Antibody Fv designs against an alphaproteobacterial acyl carrier protein

Target, whose residues carry no prefix below: MSVSEDTFNTLCQLLEPFNTAKIALKPDTDISADLNIDSVTVMDFVMEVEDRFNIDIPLNVLSETRSLGDLVKVVDARLAKV

Starting Fv, with heavy (H:) and light (L:) chains each numbered sequentially: VH: QVQLVQSGAEVKKPGSSVKVSCKASGGIIRNLIISWVRQAPGQGLEWMGWIIPIFGETNYAQKFQGRVIITADESSNTAYMELNSLKSEDTAVYYCAKISKLIGSGDNAGRTVALDIWGQGTMVTVSS VL: DIVLTQTPLSLPVSLGDQASISCRSSQSLVSSRGVNELHWYLQKPGQSPKLLIYKASNRRSGVPDRFSGSGSGTDFTLKISRVEAEDLGVYFCSQADPGKPFTFGAGTKLELK

All structures and binding outcomes here were predicted by computation, and none was measured in an experiment.

Candidate 1. The swap H:I103R replaced H:Ile103 in CDR-H3, which had no steady contact with the target. Predicted affinity was greatly improved, and this became the working design. The arginine only grazed target Asn54. H:Arg111 gained a backbone hydrogen bond to Asp51 and lost its bond to Asn54. L:Ser32 lost its bond to Glu48, and L:Asp97 no longer sat close to the like-charged Asp44. These shifts hardly explained so large a gain, though added positive charge probably suited the acidic surface around Asp51 and Asp56.

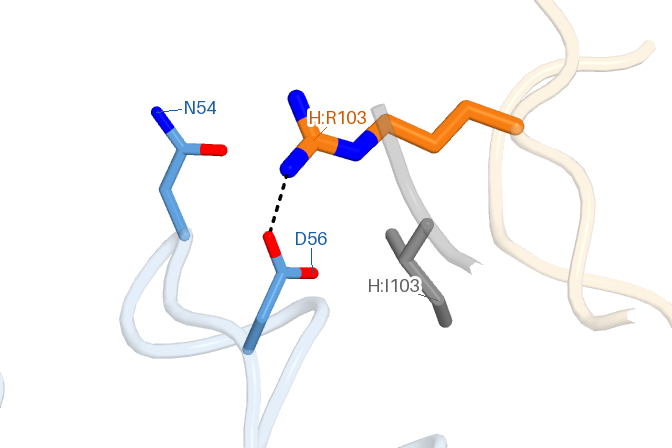
H:I103R beside target Asn54 and Asp56, with the old binder laid onto the new pose, the old side chain gray, the new one orange and target residues blue. These views use one predicted model apiece and draw its polar contacts as dashes; the text counts only contacts that most of the models share.

Candidate 2. H:F55S changed H:Phe55 in CDR-H2, whose ring lay against target Ser39, Leu59, Leu62 and Ser63. The model suggested a less potent binder than the working design, and the swap was dropped. Serine made no steady contact, and L:Asp97 again approached Asp44. A small polar side chain probably could not cover the partly hydrophobic patch that the ring had occupied.

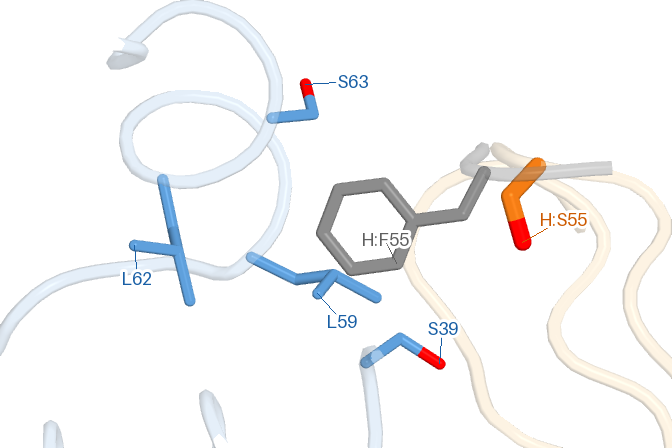
H:F55S with target Ser39, Leu59, Leu62 and Ser63.

Candidate 3. H:I33P altered H:Ile33 in CDR-H1, which rested on target Met43 and Leu59. Compared with the working design, this binder showed a predicted loss of affinity and was set aside. Proline kept the Leu59 contact but did not reach Met43. The likely cost was poorer hydrophobic packing, perhaps compounded by proline's constraint on the backbone.

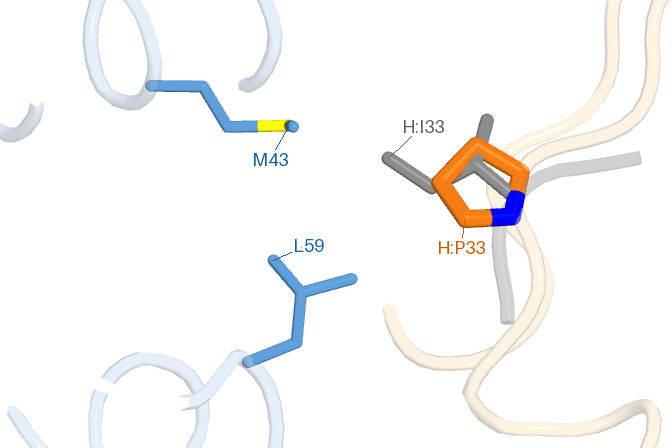
H:I33P with target Met43 and Leu59.

Candidate 4. H:F55Q put glutamine in place of the H:Phe55 ring that covered Ser39, Leu59, Leu62 and Ser63. The binder was expected to hold the target less tightly, so phenylalanine stayed. Glutamine only brushed Ser39. L:Ser32 regained its hydrogen bond to Glu48, while L:Asp97 came close to Asp44. Although longer than serine, the flexible polar chain apparently offered no substitute for a broad nonpolar face.

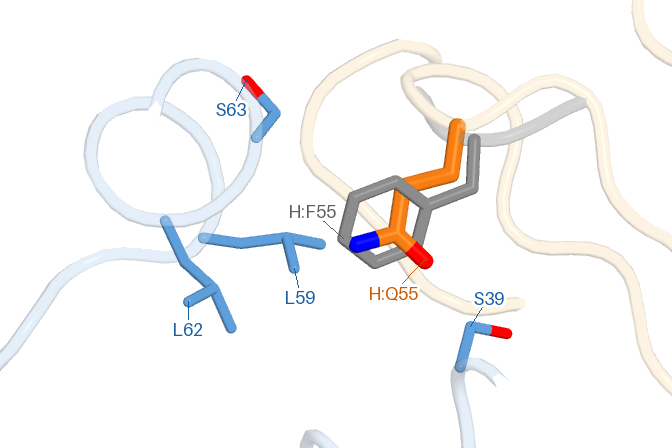
H:F55Q with target Ser39, Leu59, Leu62 and Ser63.

Candidate 5. L:P98T replaced L:Pro98 in CDR-L3, which lightly touched target Val40 and Met47. There was reason to expect binding neither stronger nor weaker, and the working design stood. Threonine lay against Asp44 and hydrogen-bonded to it, but L:Asp97 also drew near that carboxylate. The repulsion may have offset the new bond, or the bond may have been worth little more than those it replaced with water.

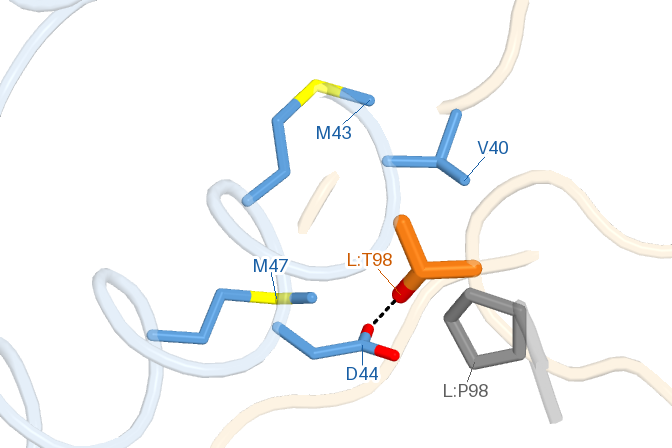
L:P98T with target Val40, Met43, Asp44 and Met47.

Candidate 6. H:G110K added a side chain at H:Gly110 in CDR-H3, which had only marginal contact with target Asp51. Of the two designs, the variant was the better predicted binder, and it became the working design, now carrying H:I103R/H:G110K. The lysine formed a salt bridge with Glu48 and lay against Asp51. L:Arg33 also gained a salt bridge to Glu48. Pairing more positive charge with this acidic helix probably outweighed the renewed closeness of L:Asp97 to Asp44.

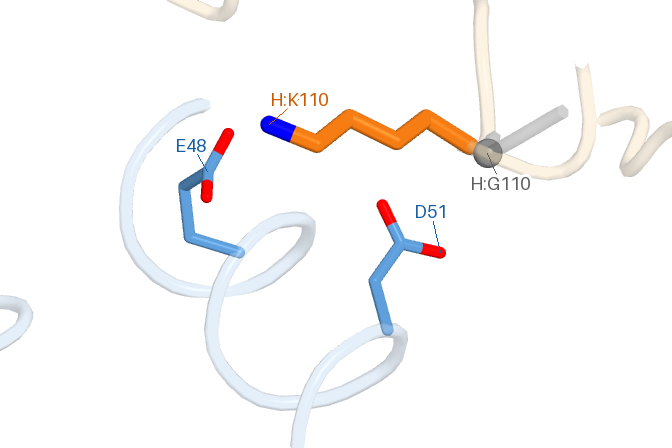
H:G110K with target Glu48 and Asp51.

Candidate 7. L:G99N changed L:Gly99 in CDR-L3, which just reached target Val40. Predicted affinity was essentially unaltered, and the swap was not kept. Asparagine hydrogen-bonded to Asp44, and the like-charge contact between L:Asp97 and Asp44 disappeared. Both changes looked favorable, so the contacts did not explain the flat result. As in candidate 5, a new bond to Asp44 brought no clear benefit.

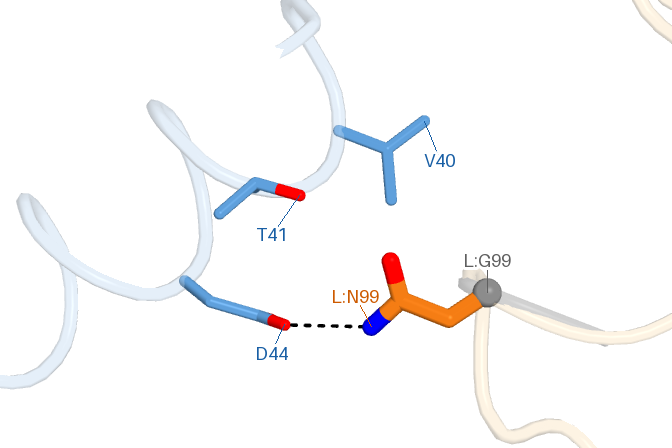
L:G99N with target Val40, Thr41 and Asp44.

Candidate 8. H:R111L replaced H:Arg111 in CDR-H3. This arginine formed salt bridges with target Glu50, Asp51 and Asp56 and lay against Met47, Glu50 and Asp51. It also hydrogen-bonded to the backbone of Glu50 and Ile55, and through its own backbone to Asp51. The swap was predicted to leave the binder far less potent and was discarded. Leucine kept only the Met47 contact, and its backbone now bonded to Asp44, suggesting a shifted pose. H:Arg103 lost a hydrogen bond to Asn54 and H:Phe55 left Leu59. New packing of H:Ile52 on Met43 and relief of the L:Asp97 repulsion evidently could not replace the arginine's polar network.

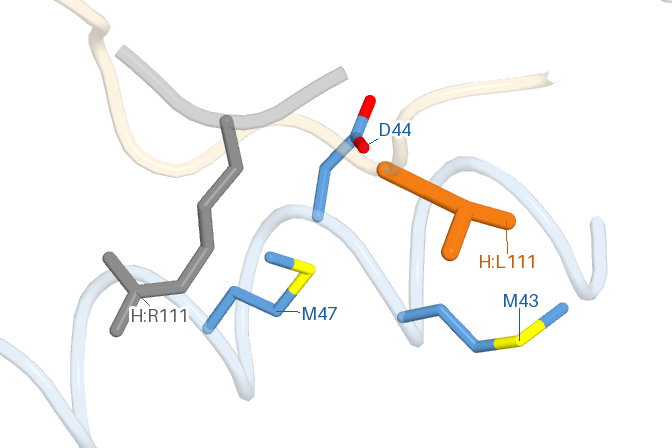
H:R111L with target Met43, Asp44 and Met47, the old binder laid onto the new pose.

Candidate 9. H:A109P altered H:Ala109 in CDR-H3, which skimmed target Asp51. Compared with the working design, the binder showed no real change in computed affinity, and alanine was retained. Proline skimmed Asp51 in the same way. The loop seemed to tolerate a stiffer residue here, where the side chain contributed little to the interface.

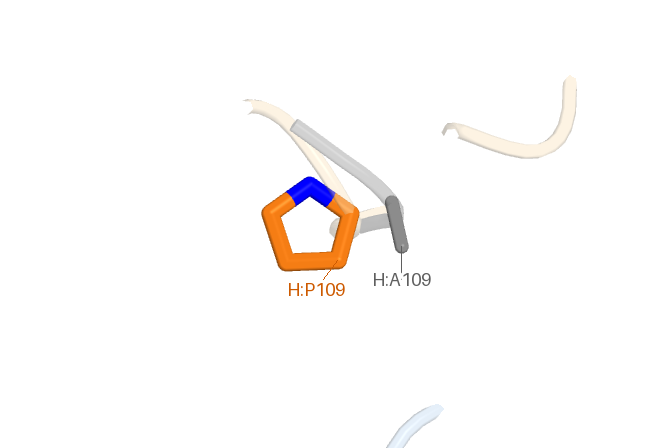
H:A109P, with no target residue close enough to be drawn.

Candidate 10. H:N31D introduced a negative charge at H:Asn31 in CDR-H1, which rested against target Asn60. The binder was expected to hold the target about as tightly as before, so the working design stayed. Aspartate made only glancing contact with Leu59 and Asn60. The charge was probably tolerated because those neighbors were neutral.

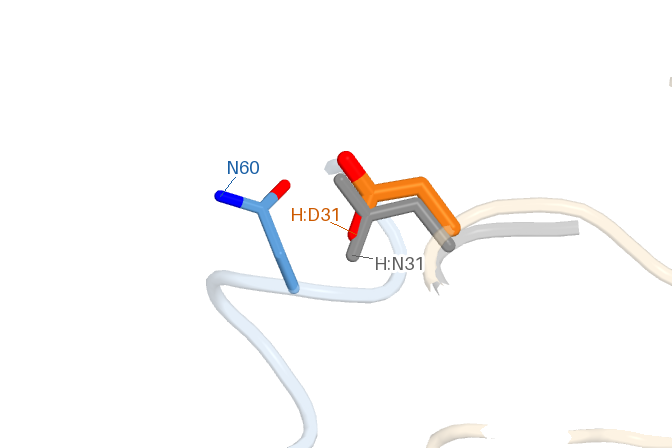
H:N31D with target Asn60.

Candidate 11. L:G99L placed leucine at L:Gly99, which had only a faint contact with Val40. The prediction pointed to neither stronger nor weaker binding, and the swap was left out. Leucine packed against Val40 and Met43, H:Phe55 reached Met43, L:Pro98 met Met47, and L:Asp97 moved clear of Asp44. However, H:Ile33 lost Met43. Hydrophobic contact may have been redistributed more than increased.

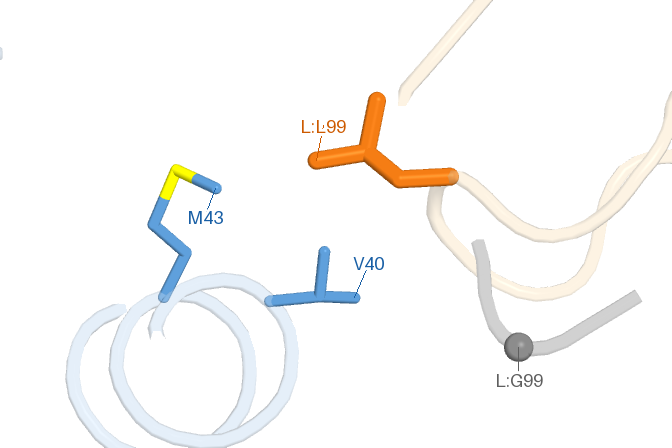
L:G99L with target Val40 and Met43, the old binder laid onto the new pose.

Candidate 12. L:P98Y substituted tyrosine for L:Pro98, which in the working design lay against Val40. Neither design emerged as the better predicted binder, so proline remained. The ring settled on Met43 and Met47, and H:Ile52 and H:Phe55 also reached Met43. Meanwhile H:Ile33 lost Met43 and H:Arg111 lost Met47. The methionines appeared to exchange partners without net benefit.

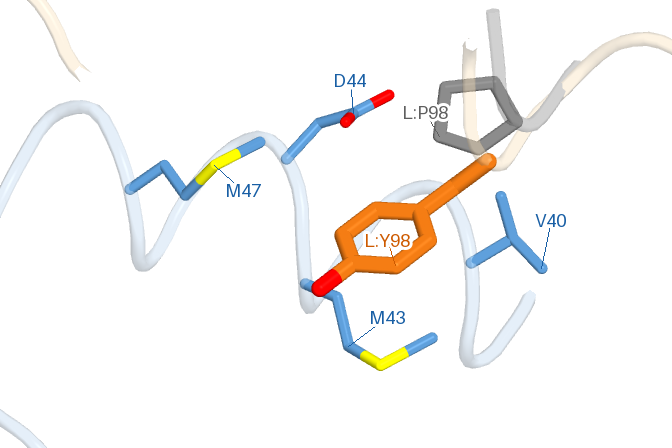
L:P98Y with target Val40, Met43, Asp44 and Met47.

Candidate 13. H:I52F enlarged H:Ile52 in CDR-H2, which lightly touched target Met43 and Leu59. Predicted affinity was compromised, and the swap was dropped. The new ring packed against Ser39 and Leu59, but H:Phe55 lost Leu59 and Ser63, and H:Ile54 lost Asn60. The extra bulk probably displaced neighbors that had already fitted this patch well.

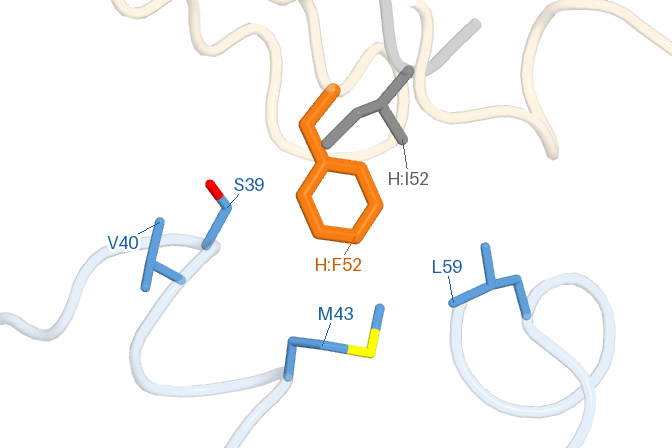
H:I52F with target Ser39, Val40, Met43 and Leu59.

Candidate 14. H:I54V shortened H:Ile54 in CDR-H2, which lay across target Leu59, Asn60 and Ser63. The model suggested an about equally potent binder, and the working design was unchanged. Valine kept Leu59 and Ser63 but gave up Asn60, while H:Ile52 gained contact with Met43 and H:Phe55 with Leu62. A smaller branched hydrophobic residue seemed sufficient, perhaps helped by these adjustments.

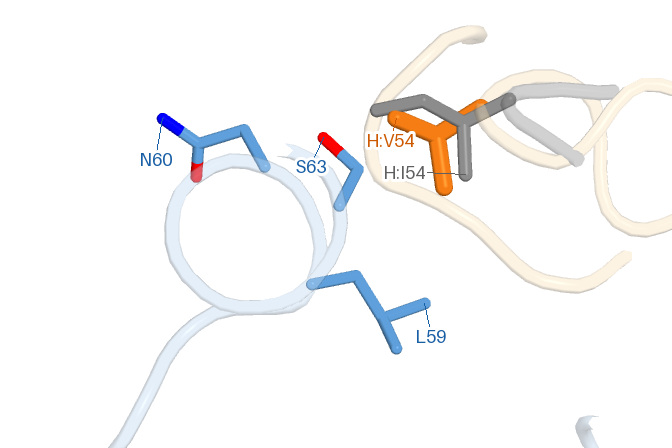
H:I54V with target Leu59, Asn60 and Ser63.

Candidate 15. H:F55T put threonine at H:Phe55, whose ring now rested on Ser39, Leu59 and Ser63. Relative to the working design, the binder showed a computed loss of affinity and was not carried forward. Threonine had no steady target contact. Together with the serine and glutamine variants, this suggested that the site needed a large nonpolar side chain, although no other aromatic residue was tried.

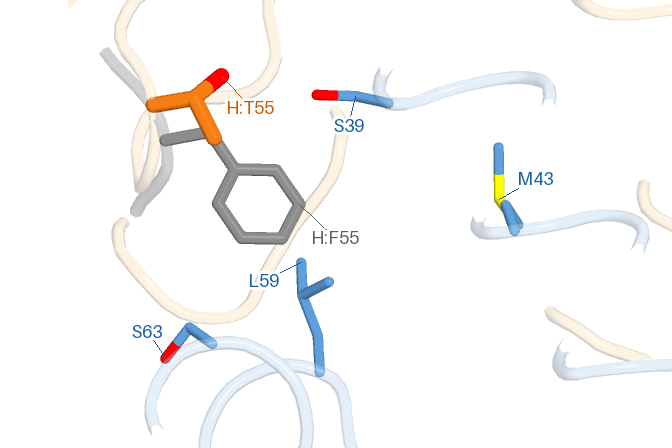
H:F55T with target Ser39, Met43, Leu59 and Ser63.

Candidate 16. H:R111Y replaced H:Arg111, with its salt bridges to Glu50, Asp51 and Asp56, its hydrogen bonds and its packing on Met47. The binder was expected to hold the target less tightly, so arginine stayed. Tyrosine packed on Met47 and Glu50 and preserved the hydrogen bonds to Asp51 and the Ile55 backbone, but could form no salt bridges. H:Lys101 picked up Asp56 and left Met47, while H:Lys110 and L:Arg33 both lost their bridges to Glu48. The retained contacts may explain why tyrosine cost less than leucine, and both results pointed to a need for positive charge.

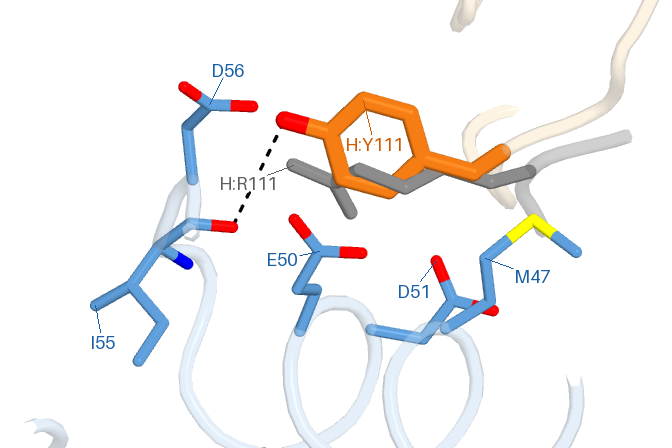
H:R111Y with target Met47, Glu50, Asp51, Ile55 and Asp56.

Candidate 17. H:K101F changed H:Lys101 in CDR-H3, which lay against target Met47, formed a salt bridge with Glu50 and hydrogen-bonded to the Ile57 backbone. There was reason to expect much weaker binding, and the swap was discarded. Phenylalanine kept only Met47. H:Lys110 lost its bridge to Glu48, H:Arg111 left Met47, and H:Arg103 traded its bond to Asn54 for one to the Ile55 backbone. H:Phe55 gained Met43 and Leu62, but extra packing apparently could not replace the lysine's charged tip.

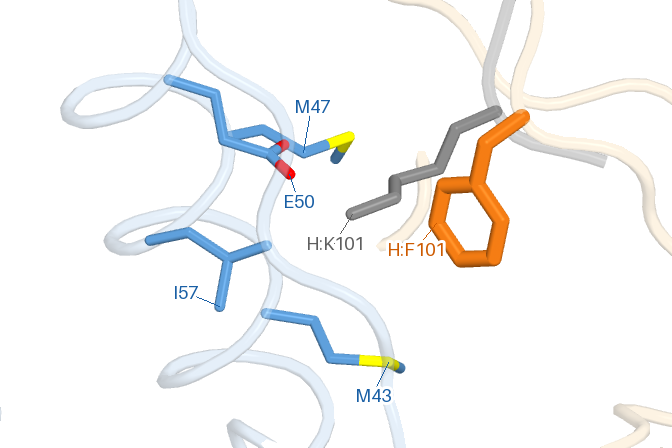
H:K101F with target Met43, Met47, Glu50 and Ile57.

The best design overall was candidate 6, carrying H:I103R/H:G110K. It was predicted to bind far better than the starting Fv, with moderate confidence in the modelled interface.

Final sequences: VH: QVQLVQSGAEVKKPGSSVKVSCKASGGIIRNLIISWVRQAPGQGLEWMGWIIPIFGETNYAQKFQGRVIITADESSNTAYMELNSLKSEDTAVYYCAKISKLRGSGDNAKRTVALDIWGQGTMVTVSS VL: DIVLTQTPLSLPVSLGDQASISCRSSQSLVSSRGVNELHWYLQKPGQSPKLLIYKASNRRSGVPDRFSGSGSGTDFTLKISRVEAEDLGVYFCSQADPGKPFTFGAGTKLELK

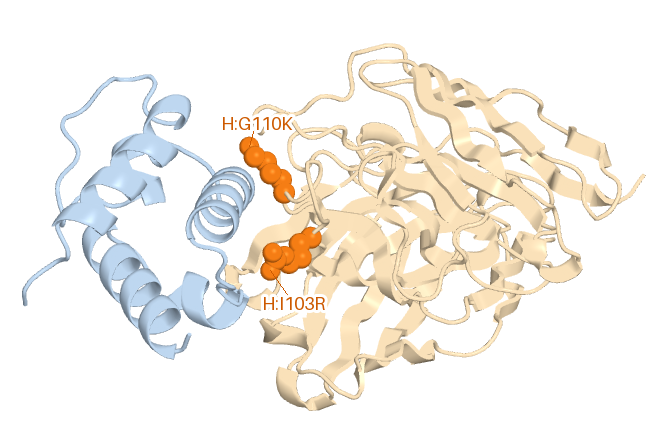
The final complex, with the target pale blue, the binder pale orange and the side chains that differ from the start shown as orange spheres.

The predictions favored a positively charged CDR-H3 facing the target's Glu48, Glu50, Asp51 and Asp56. H:Lys101 and H:Arg111 appeared central, each combining salt bridges, hydrogen bonds to the target backbone and packing on Met47. Both gains came from adding basic residues, H:Arg103 and H:Lys110, where the original residues had little or no contact. L:Arg33 supplied further bridges to Glu48 and Asp51.

On the neighboring patch around Met43, Leu59 and Ser63, the predictions favored well-fitted hydrophobic side chains: H:Ile33, the ring of H:Phe55, and isoleucine or valine at H:54. H:Trp50 on Val40, H:Val113 on Met47 and the H:Glu57 hydrogen bond to Ser39 persisted but were not tested.

The changes to avoid, by these predictions, were uncharged replacements at H:101 or H:111, smaller polar residues at H:55, proline at H:33 and an aromatic ring at H:52. The swaps tried at H:31, H:109, L:98 and L:99 were tolerated but brought no predicted gain, even when they added packing or a hydrogen bond to Asp44.